# A nanobody against a bacterial EthD family reductase

The target, a bacterial EthD family reductase: MVKIVWLLKKADHLTDEQFKNWWLESHVPVARTAPGLRKYVVNFGRPDSFAGKPTFDCEWDGVAEQWFESDEALNAAYSRQVSSEIRADTMAHVARLERLIVEELEIPII

The starting nanobody (VHH), numbered sequentially along the chain: QVQLQESGGGLVQPGGSLRLSCAASGYTGSTLDANWVRQAPGEGREWVSGILRSGGRTYYADSVKGRFTIARDNVKNTLYLLMDSLKSDDTAVYYCARLVGSPDYTKLKDYWGQGTQVTVSS

Computed backbone of the complex, before any changes:
Amino acid sequence: MVKIVWLLKKADHLTDEQFKNWWLESHVPVARTAPGLRKYVVNFGRPDSFAGKPTFDCEWDGVAEQWFESDEALNAAYSRQVSSEIRADTMAHVARLERLIVEELEIPII
Amino acid sequence: QVQLQESGGGLVQPGGSLRLSCAASGYTGSTLDANWVRQAPGEGREWVSGILRSGGRTYYADSVKGRFTIARDNVKNTLYLLMDSLKSDDTAVYYCARLVGSPDYTKLKDYWGQGTQVTVSS
């Protein structure tokens, strides 16, 4: 089981609603069909405030979490996403895209 | 609540053709995609083809490109899979699935049919 985390900054010309709609209506349907993908979670950023005032000016608008069966499955999915059609659609809607392959350690809570 | 029912499966010879249908009932107004997925005996599920809600864009697994065609009839609320040039490797149970979102996209649910058997044998 291999987990990857994606950090997304929406394209400057998009509203938050347009970015959310693109991700769910255009990207998720293609991305969720990737071979060997076992779990997929999308996270939309929310305003962060303290005592009624903004506390952070986060540059990221969303986070995607994906779990693949293996490194081979992850590599196959990435090769598919960098195809000219999928990449062009992503680059039209995402100004910045970063990824991190992670090792999960679940901590028991009392 | 969405209900999906597949039909059109059967036994065919290699090189033959079949058309699968998937009739949908219930609320379908917030469907984001519709897909065909197959499962061969002793194997995991394999995505075959999909069609997006917006613009009706279609896409296919490499294993079926040029041989299979997905289509949708919004009046009959029915999804089709036209299968040509069938091979023994296409033998599987074929399921249709719809991803349906709440109007505010706070909940997404994937609805599945019960499947229809396709057998390609000499």

All structures and binding outcomes described here were computed, and none was measured.

## CDR2 and CDR3 along target residues Leu24 to Val30

The first mutant combined p.Leu52Gln with p.Tyr105Phe and came out behind the starting nanobody in the prediction. In CDR2, Leu52 had rested against target Ser26 and Pro29, while Tyr105 in CDR3 had lain on target Leu24 and Glu25 and hydrogen-bonded to the latter. The mutant could not be placed reliably, and the effects of the added amide and the missing hydroxyl could not be separated. The starting sequence remained the working design.

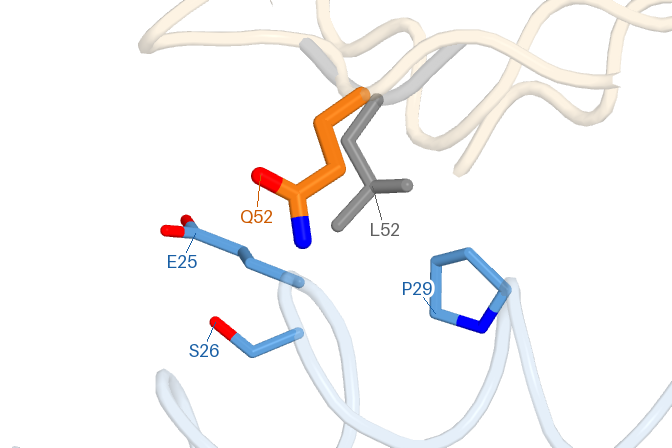
The p.Leu52Gln replacement overlaid on the earlier pose, with the old side chain gray, the new one orange, and target Glu25, Ser26 and Pro29 blue. In every panel, a dashed line is a polar contact in that particular model; the text goes by what most predictions agree on, which may be fewer bonds.

With p.Pro103Tyr in CDR3, computed binding went down. Pro103 had made no lasting contact with the target and the mutant's pose was uncertain, so contacts did not explain the result. Proline restricts the backbone and may have helped shape the loop.

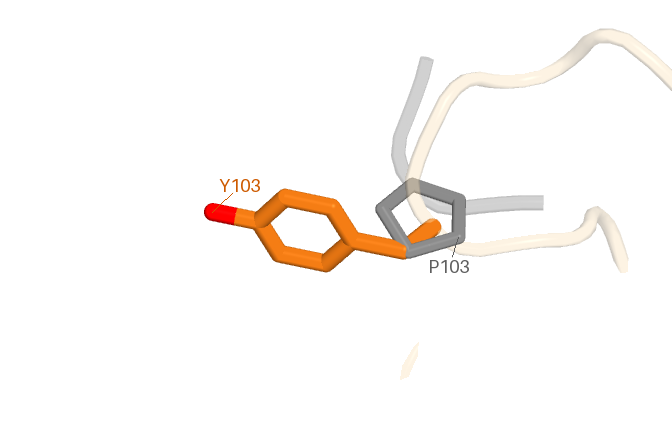
The p.Pro103Tyr replacement, with no target residue near enough to draw.

The pair p.Leu52Val and p.Leu99Gln scored below the working design. It shortened the side chain lying on target Ser26 and Pro29 and put a polar group where Leu99 had leaned on target Arg32. No dependable pose emerged, but either replacement could have cost nonpolar contact.

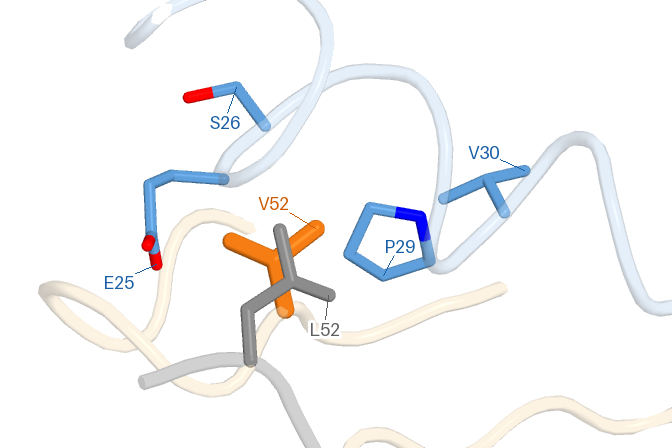
The p.Leu52Val replacement beside target Glu25, Ser26, Pro29 and Val30.

The modelled interaction got weaker with p.Tyr105Thr, which left the binding geometry unresolved. Threonine has a hydroxyl too, but was probably too short to reproduce tyrosine's contacts with target Leu24 and Glu25.

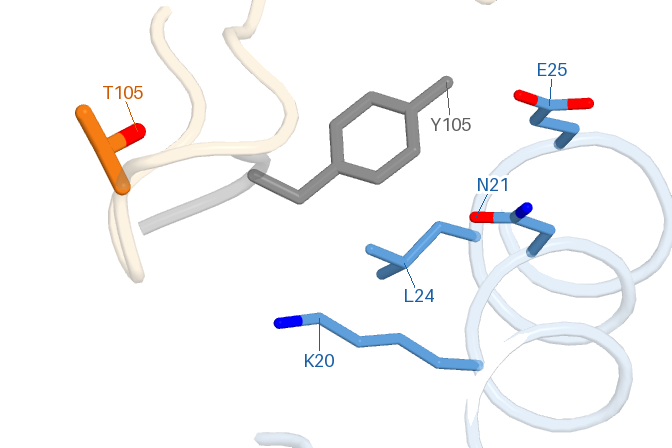
The p.Tyr105Thr replacement overlaid on the earlier pose, near target Lys20, Asn21, Leu24 and Glu25.

A mutant carrying p.Leu52Ile and p.Arg57Ile came out ahead in the prediction. Ile52 kept the contacts with target Ser26 and Pro29 and added Val30, while binder Ser54 now touched and hydrogen-bonded to target Ser26. Arg57 had only grazed target Glu85, and Ile57 had no regular partner in this model. Isoleucine's branching may have fitted position 52 better, although neither replacement was tested alone. Both entered the working design.

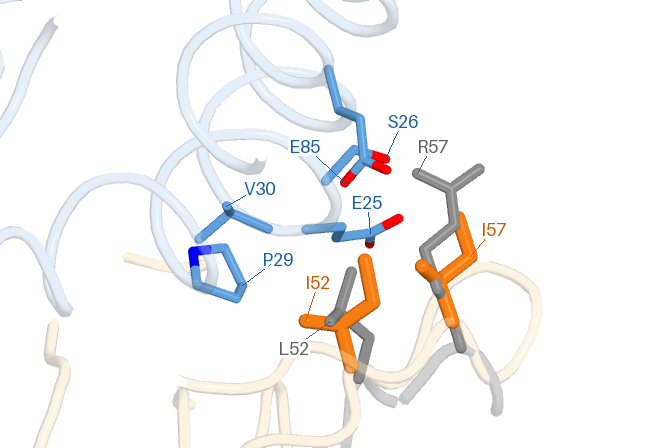
The p.Leu52Ile and p.Arg57Ile replacements with target Glu25, Ser26, Pro29, Val30 and Glu85.

## Around the target's charged Glu25 and Arg32

The replacement p.Tyr105His was expected to hurt binding. Histidine still lay against target Leu24 and found a hydrogen bond to Asn21, but gave up tyrosine's contacts with Glu25. The salt bridge from binder Arg53 to target Glu25 also disappeared, as did the packing of binder Ser54 against target Ser26. The new bond apparently did not make up for these losses.

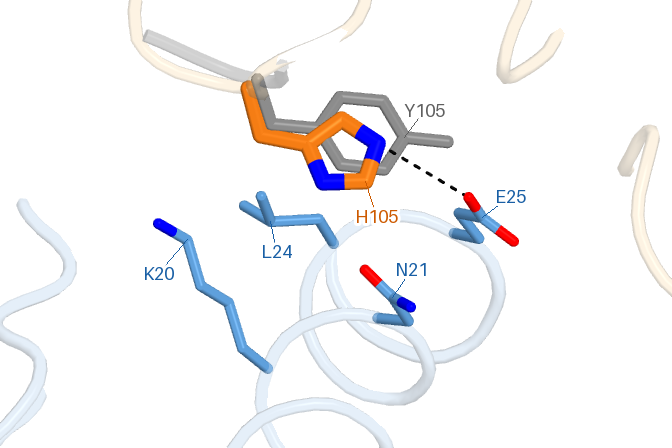
The p.Tyr105His replacement with target Lys20, Asn21, Leu24 and Glu25.

In CDR1, p.Leu32Val together with p.Asp33Thr lowered computed binding. Val32 retained contact with target Glu25 and added Pro29. Thr33 stayed against target Pro29 but, being neutral, could not keep aspartate's salt bridge to Arg32. That loss was a plausible cause, though binder Ser54 also lost its hold on target Ser26.

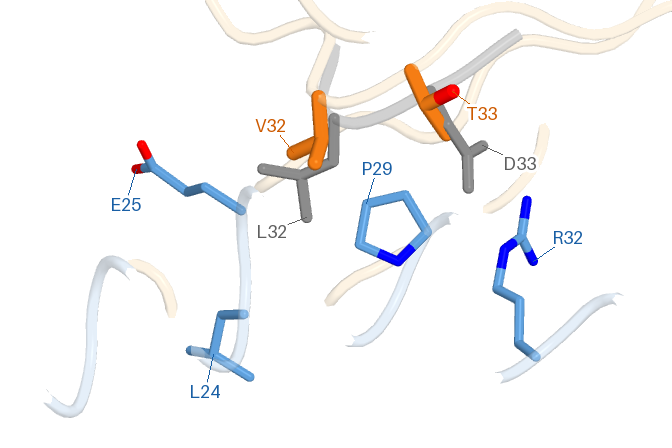
The p.Leu32Val and p.Asp33Thr replacements with target Leu24, Glu25, Pro29 and Arg32.

Combining p.Tyr105Lys with p.Asp110Trp gave a mutant that scored far below the working design. It removed both the ring on target Leu24 and Glu25 and the carboxylate with which Asp110 had formed a salt bridge to target Arg32. Lysine could in principle pair with a glutamate, but there was no trustworthy pose to show this, and the decline could not be assigned to one position.

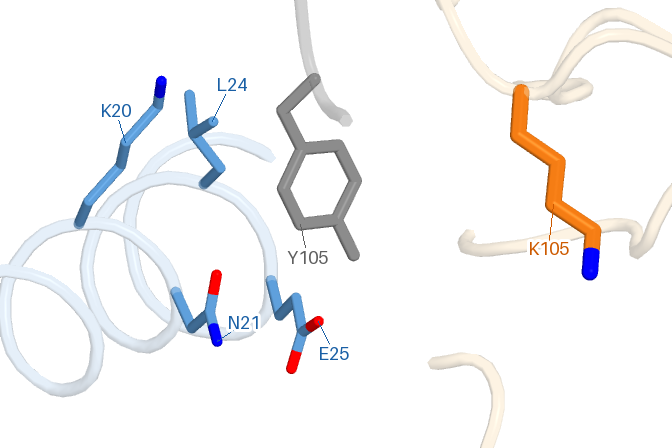
The p.Tyr105Lys replacement overlaid on the earlier pose, near target Lys20, Asn21, Leu24 and Glu25.

On its own, p.Asp33Ala made the modelled interaction much weaker. Asp33 had both touched target Pro29 and paired with the positive charge of Arg32. The mutant could not be positioned with confidence, but the result suggested that a methyl group was a poor substitute for a polar partner to the arginine.

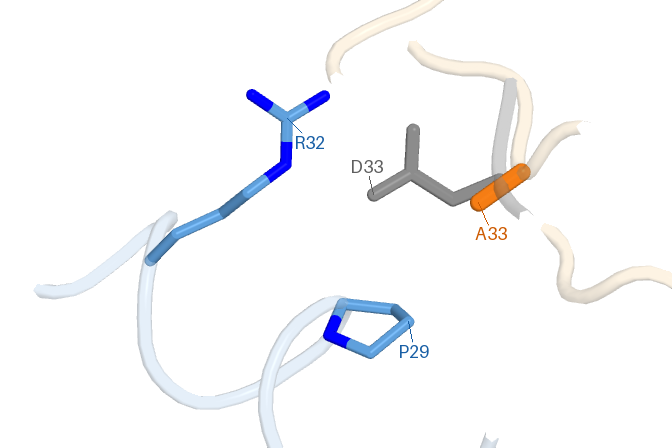
The p.Asp33Ala replacement overlaid on the earlier pose, beside target Pro29 and Arg32.

With p.Leu32Ile and p.Ser54Val, computed binding went up. Ile32 reached target Pro29 as well as Glu25. Val54 stayed against target Glu25 but gave up serine's contact and hydrogen bond with Ser26, so that bond appeared dispensable here. Better nonpolar packing may have compensated, though the share of each replacement was unknown. Both were carried forward.

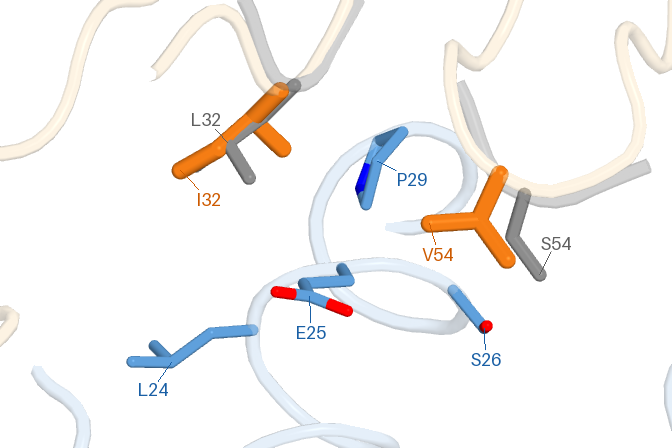
The p.Leu32Ile and p.Ser54Val replacements with target Leu24, Glu25, Ser26 and Pro29.

The mutant bearing p.Ile32Phe and p.Asp33Gly fell far behind this working design in the prediction and had no well-defined pose. Glycine removed the side chain that had engaged target Pro29 and Arg32, echoing the alanine mutant. Phenylalanine may also have been too bulky for isoleucine's place against target Glu25 and Pro29.

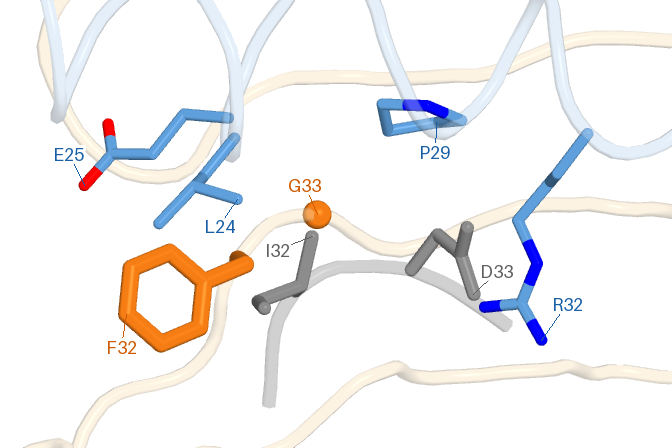
The p.Ile32Phe and p.Asp33Gly replacements with target Leu24, Glu25, Pro29 and Arg32.

## The three loops over target residues Leu24 to Thr33

Computed binding was essentially unchanged by p.Leu108Ile in CDR3. Leucine had only brushed target Leu24, whereas isoleucine settled against it. The closer hydrophobic contact brought no evident advantage, and the working design kept Leu108.

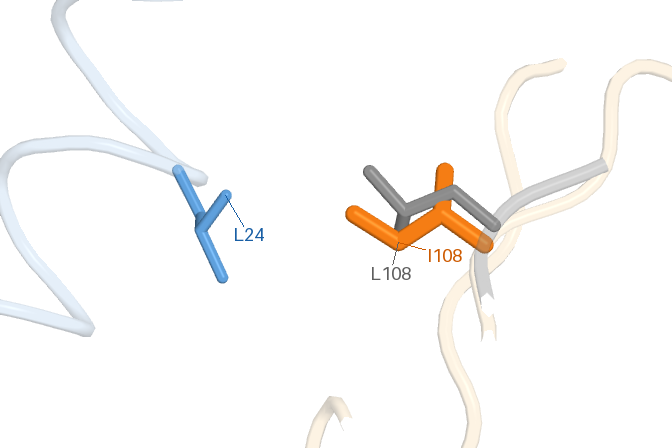
The p.Leu108Ile replacement beside target Leu24.

Together, p.Asp33Thr and p.Asn35His scored about level with the working design. Thr33 again kept target Pro29 and lost the salt bridge, but His35 hydrogen-bonded to target Arg32, which Asn35 had scarcely reached. Binder Trp47 gained contact with target Val30, and binder Tyr59 traded target Thr33 and a hydrogen bond to the Pro29 backbone for contacts with Val82 and Glu85. A substitute partner for the arginine may have offset the missing charge. Neither replacement was retained.

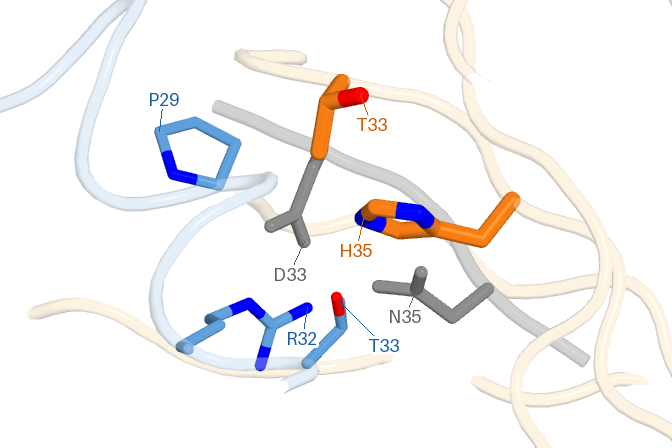
The p.Asp33Thr and p.Asn35His replacements with target Pro29, Arg32 and Thr33.

When p.Ile32His was paired with p.Val54His, computed binding dropped sharply. Both aliphatic side chains had rested on target Glu25, and Ile32 on Pro29 as well. Larger, polar rings probably suited these sites poorly, although the mutant's placement was too uncertain to show how.

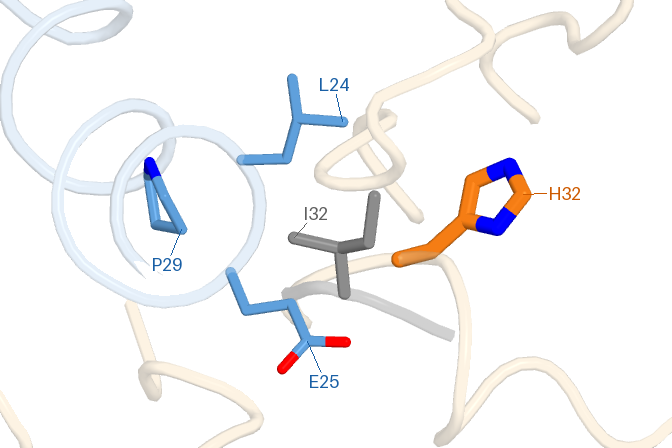
The p.Ile32His replacement overlaid on the earlier pose, near target Leu24, Glu25 and Pro29.

The combination of p.Asp33Gln and p.Asp110Glu left the modelled interaction about as strong as before. Glu110 preserved the salt bridge to target Arg32, while Gln33 lay on target Pro29 and hydrogen-bonded to its backbone and to Arg32. Binder Lys65 gained a salt bridge to target Glu85, but binder Ile32 lost target Pro29. Binder Tyr59 exchanged target Thr33 and the Pro29 backbone for Val82 and Ile86. Gains and losses seemed to cancel, and the pair was not adopted.

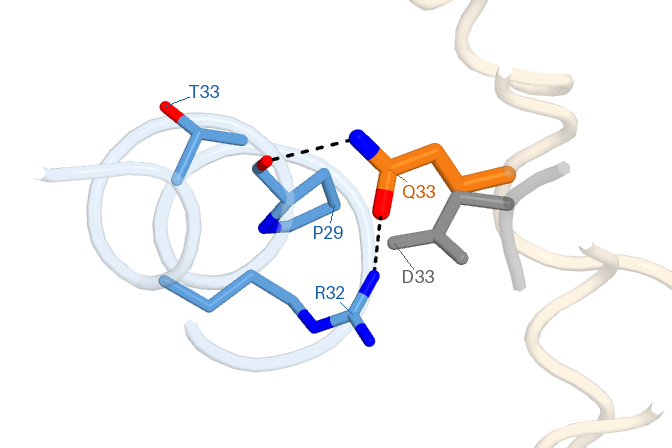
The p.Asp33Gln replacement with target Pro29, Arg32 and Thr33.

The p.Tyr105Val mutant came out behind in the prediction. Valine made no persistent contact where tyrosine had engaged target Leu24 and Glu25, suggesting that a hydrophobic side chain without the reach of tyrosine was insufficient.

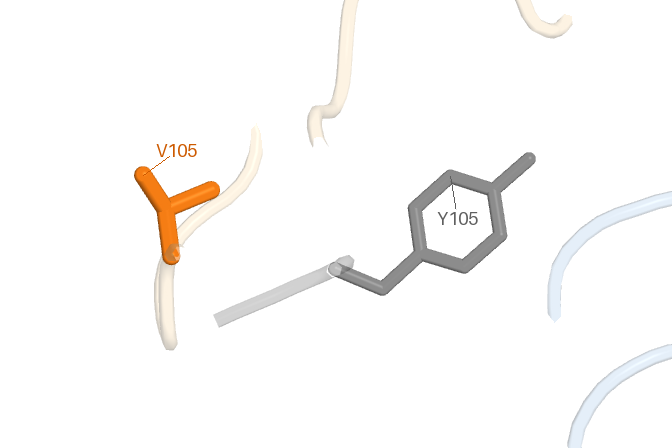
The p.Tyr105Val replacement, with the old binder overlaid on the new pose and no target residue near enough to draw.

The p.Gly55Asn mutant scored above the working design, and the replacement was kept. Gly55 in CDR2 had no consistent target contact and Asn55 only skimmed target Ser26, so the contacts offered little explanation.

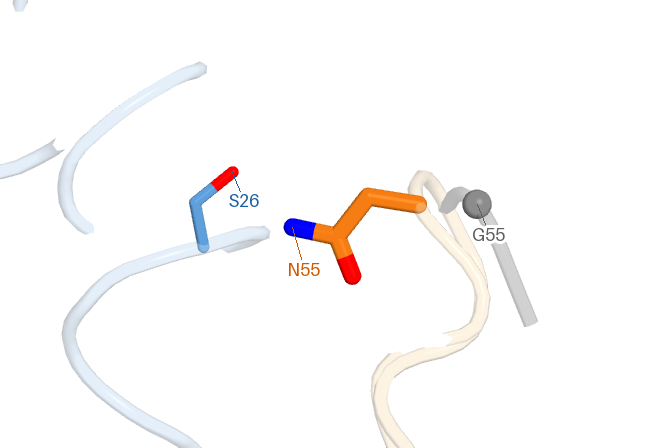
The p.Gly55Asn replacement beside target Ser26.

## The interface as a whole

The best design overall carried p.Leu32Ile, p.Leu52Ile, p.Ser54Val, p.Gly55Asn and p.Arg57Ile. It came out far ahead of the starting nanobody in the prediction, with an interface modelled at moderate confidence.

Its sequence was: QVQLQESGGGLVQPGGSLRLSCAASGYTGSTIDANWVRQAPGEGREWVSGIIRVNGITYYADSVKGRFTIARDNVKNTLYLLMDSLKSDDTAVYYCARLVGSPDYTKLKDYWGQGTQVTVSS

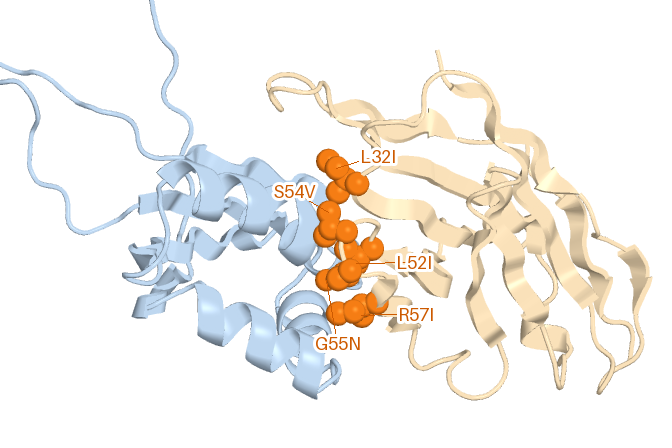
The final complex, with the target pale blue, the binder pale orange and the side chains that differ from the start as orange spheres.

The predictions favored branched aliphatic side chains over the target's helical surface: binder Ile32 against target Glu25 and Pro29, Ile52 against Pro29, and Val54 against Glu25. In the final model, binder Ile57 also met target Glu85 and Ile86. These four arrived in pairs, so their individual contributions remained unknown, whereas asparagine at binder position 55 was favored on its own. Binder Trp47 and Tyr59, never varied, covered target Thr33, with Tyr59 also touching Val30 and hydrogen-bonding to the Pro29 backbone.

They also favored polar partners for the two central charges. Target Glu25 took a salt bridge from binder Arg53 and a hydrogen bond from binder Tyr105, which also covered target Leu24 and outperformed every substitute tried. Target Arg32 was held by binder Asp33 and Asp110, with Leu99 alongside. A neutral residue at binder position 33 broke even only in mutants that supplied a new hydrogen bond to that arginine.

The changes to avoid, according to the predictions, were replacing binder Tyr105 and removing a partner of target Arg32 without providing another. Tyrosine in place of binder Pro103 was also disfavored. On the less direct evidence of paired replacements, so were rings at binder positions 32 and 54, glutamine or valine at 52, and glutamine at 99.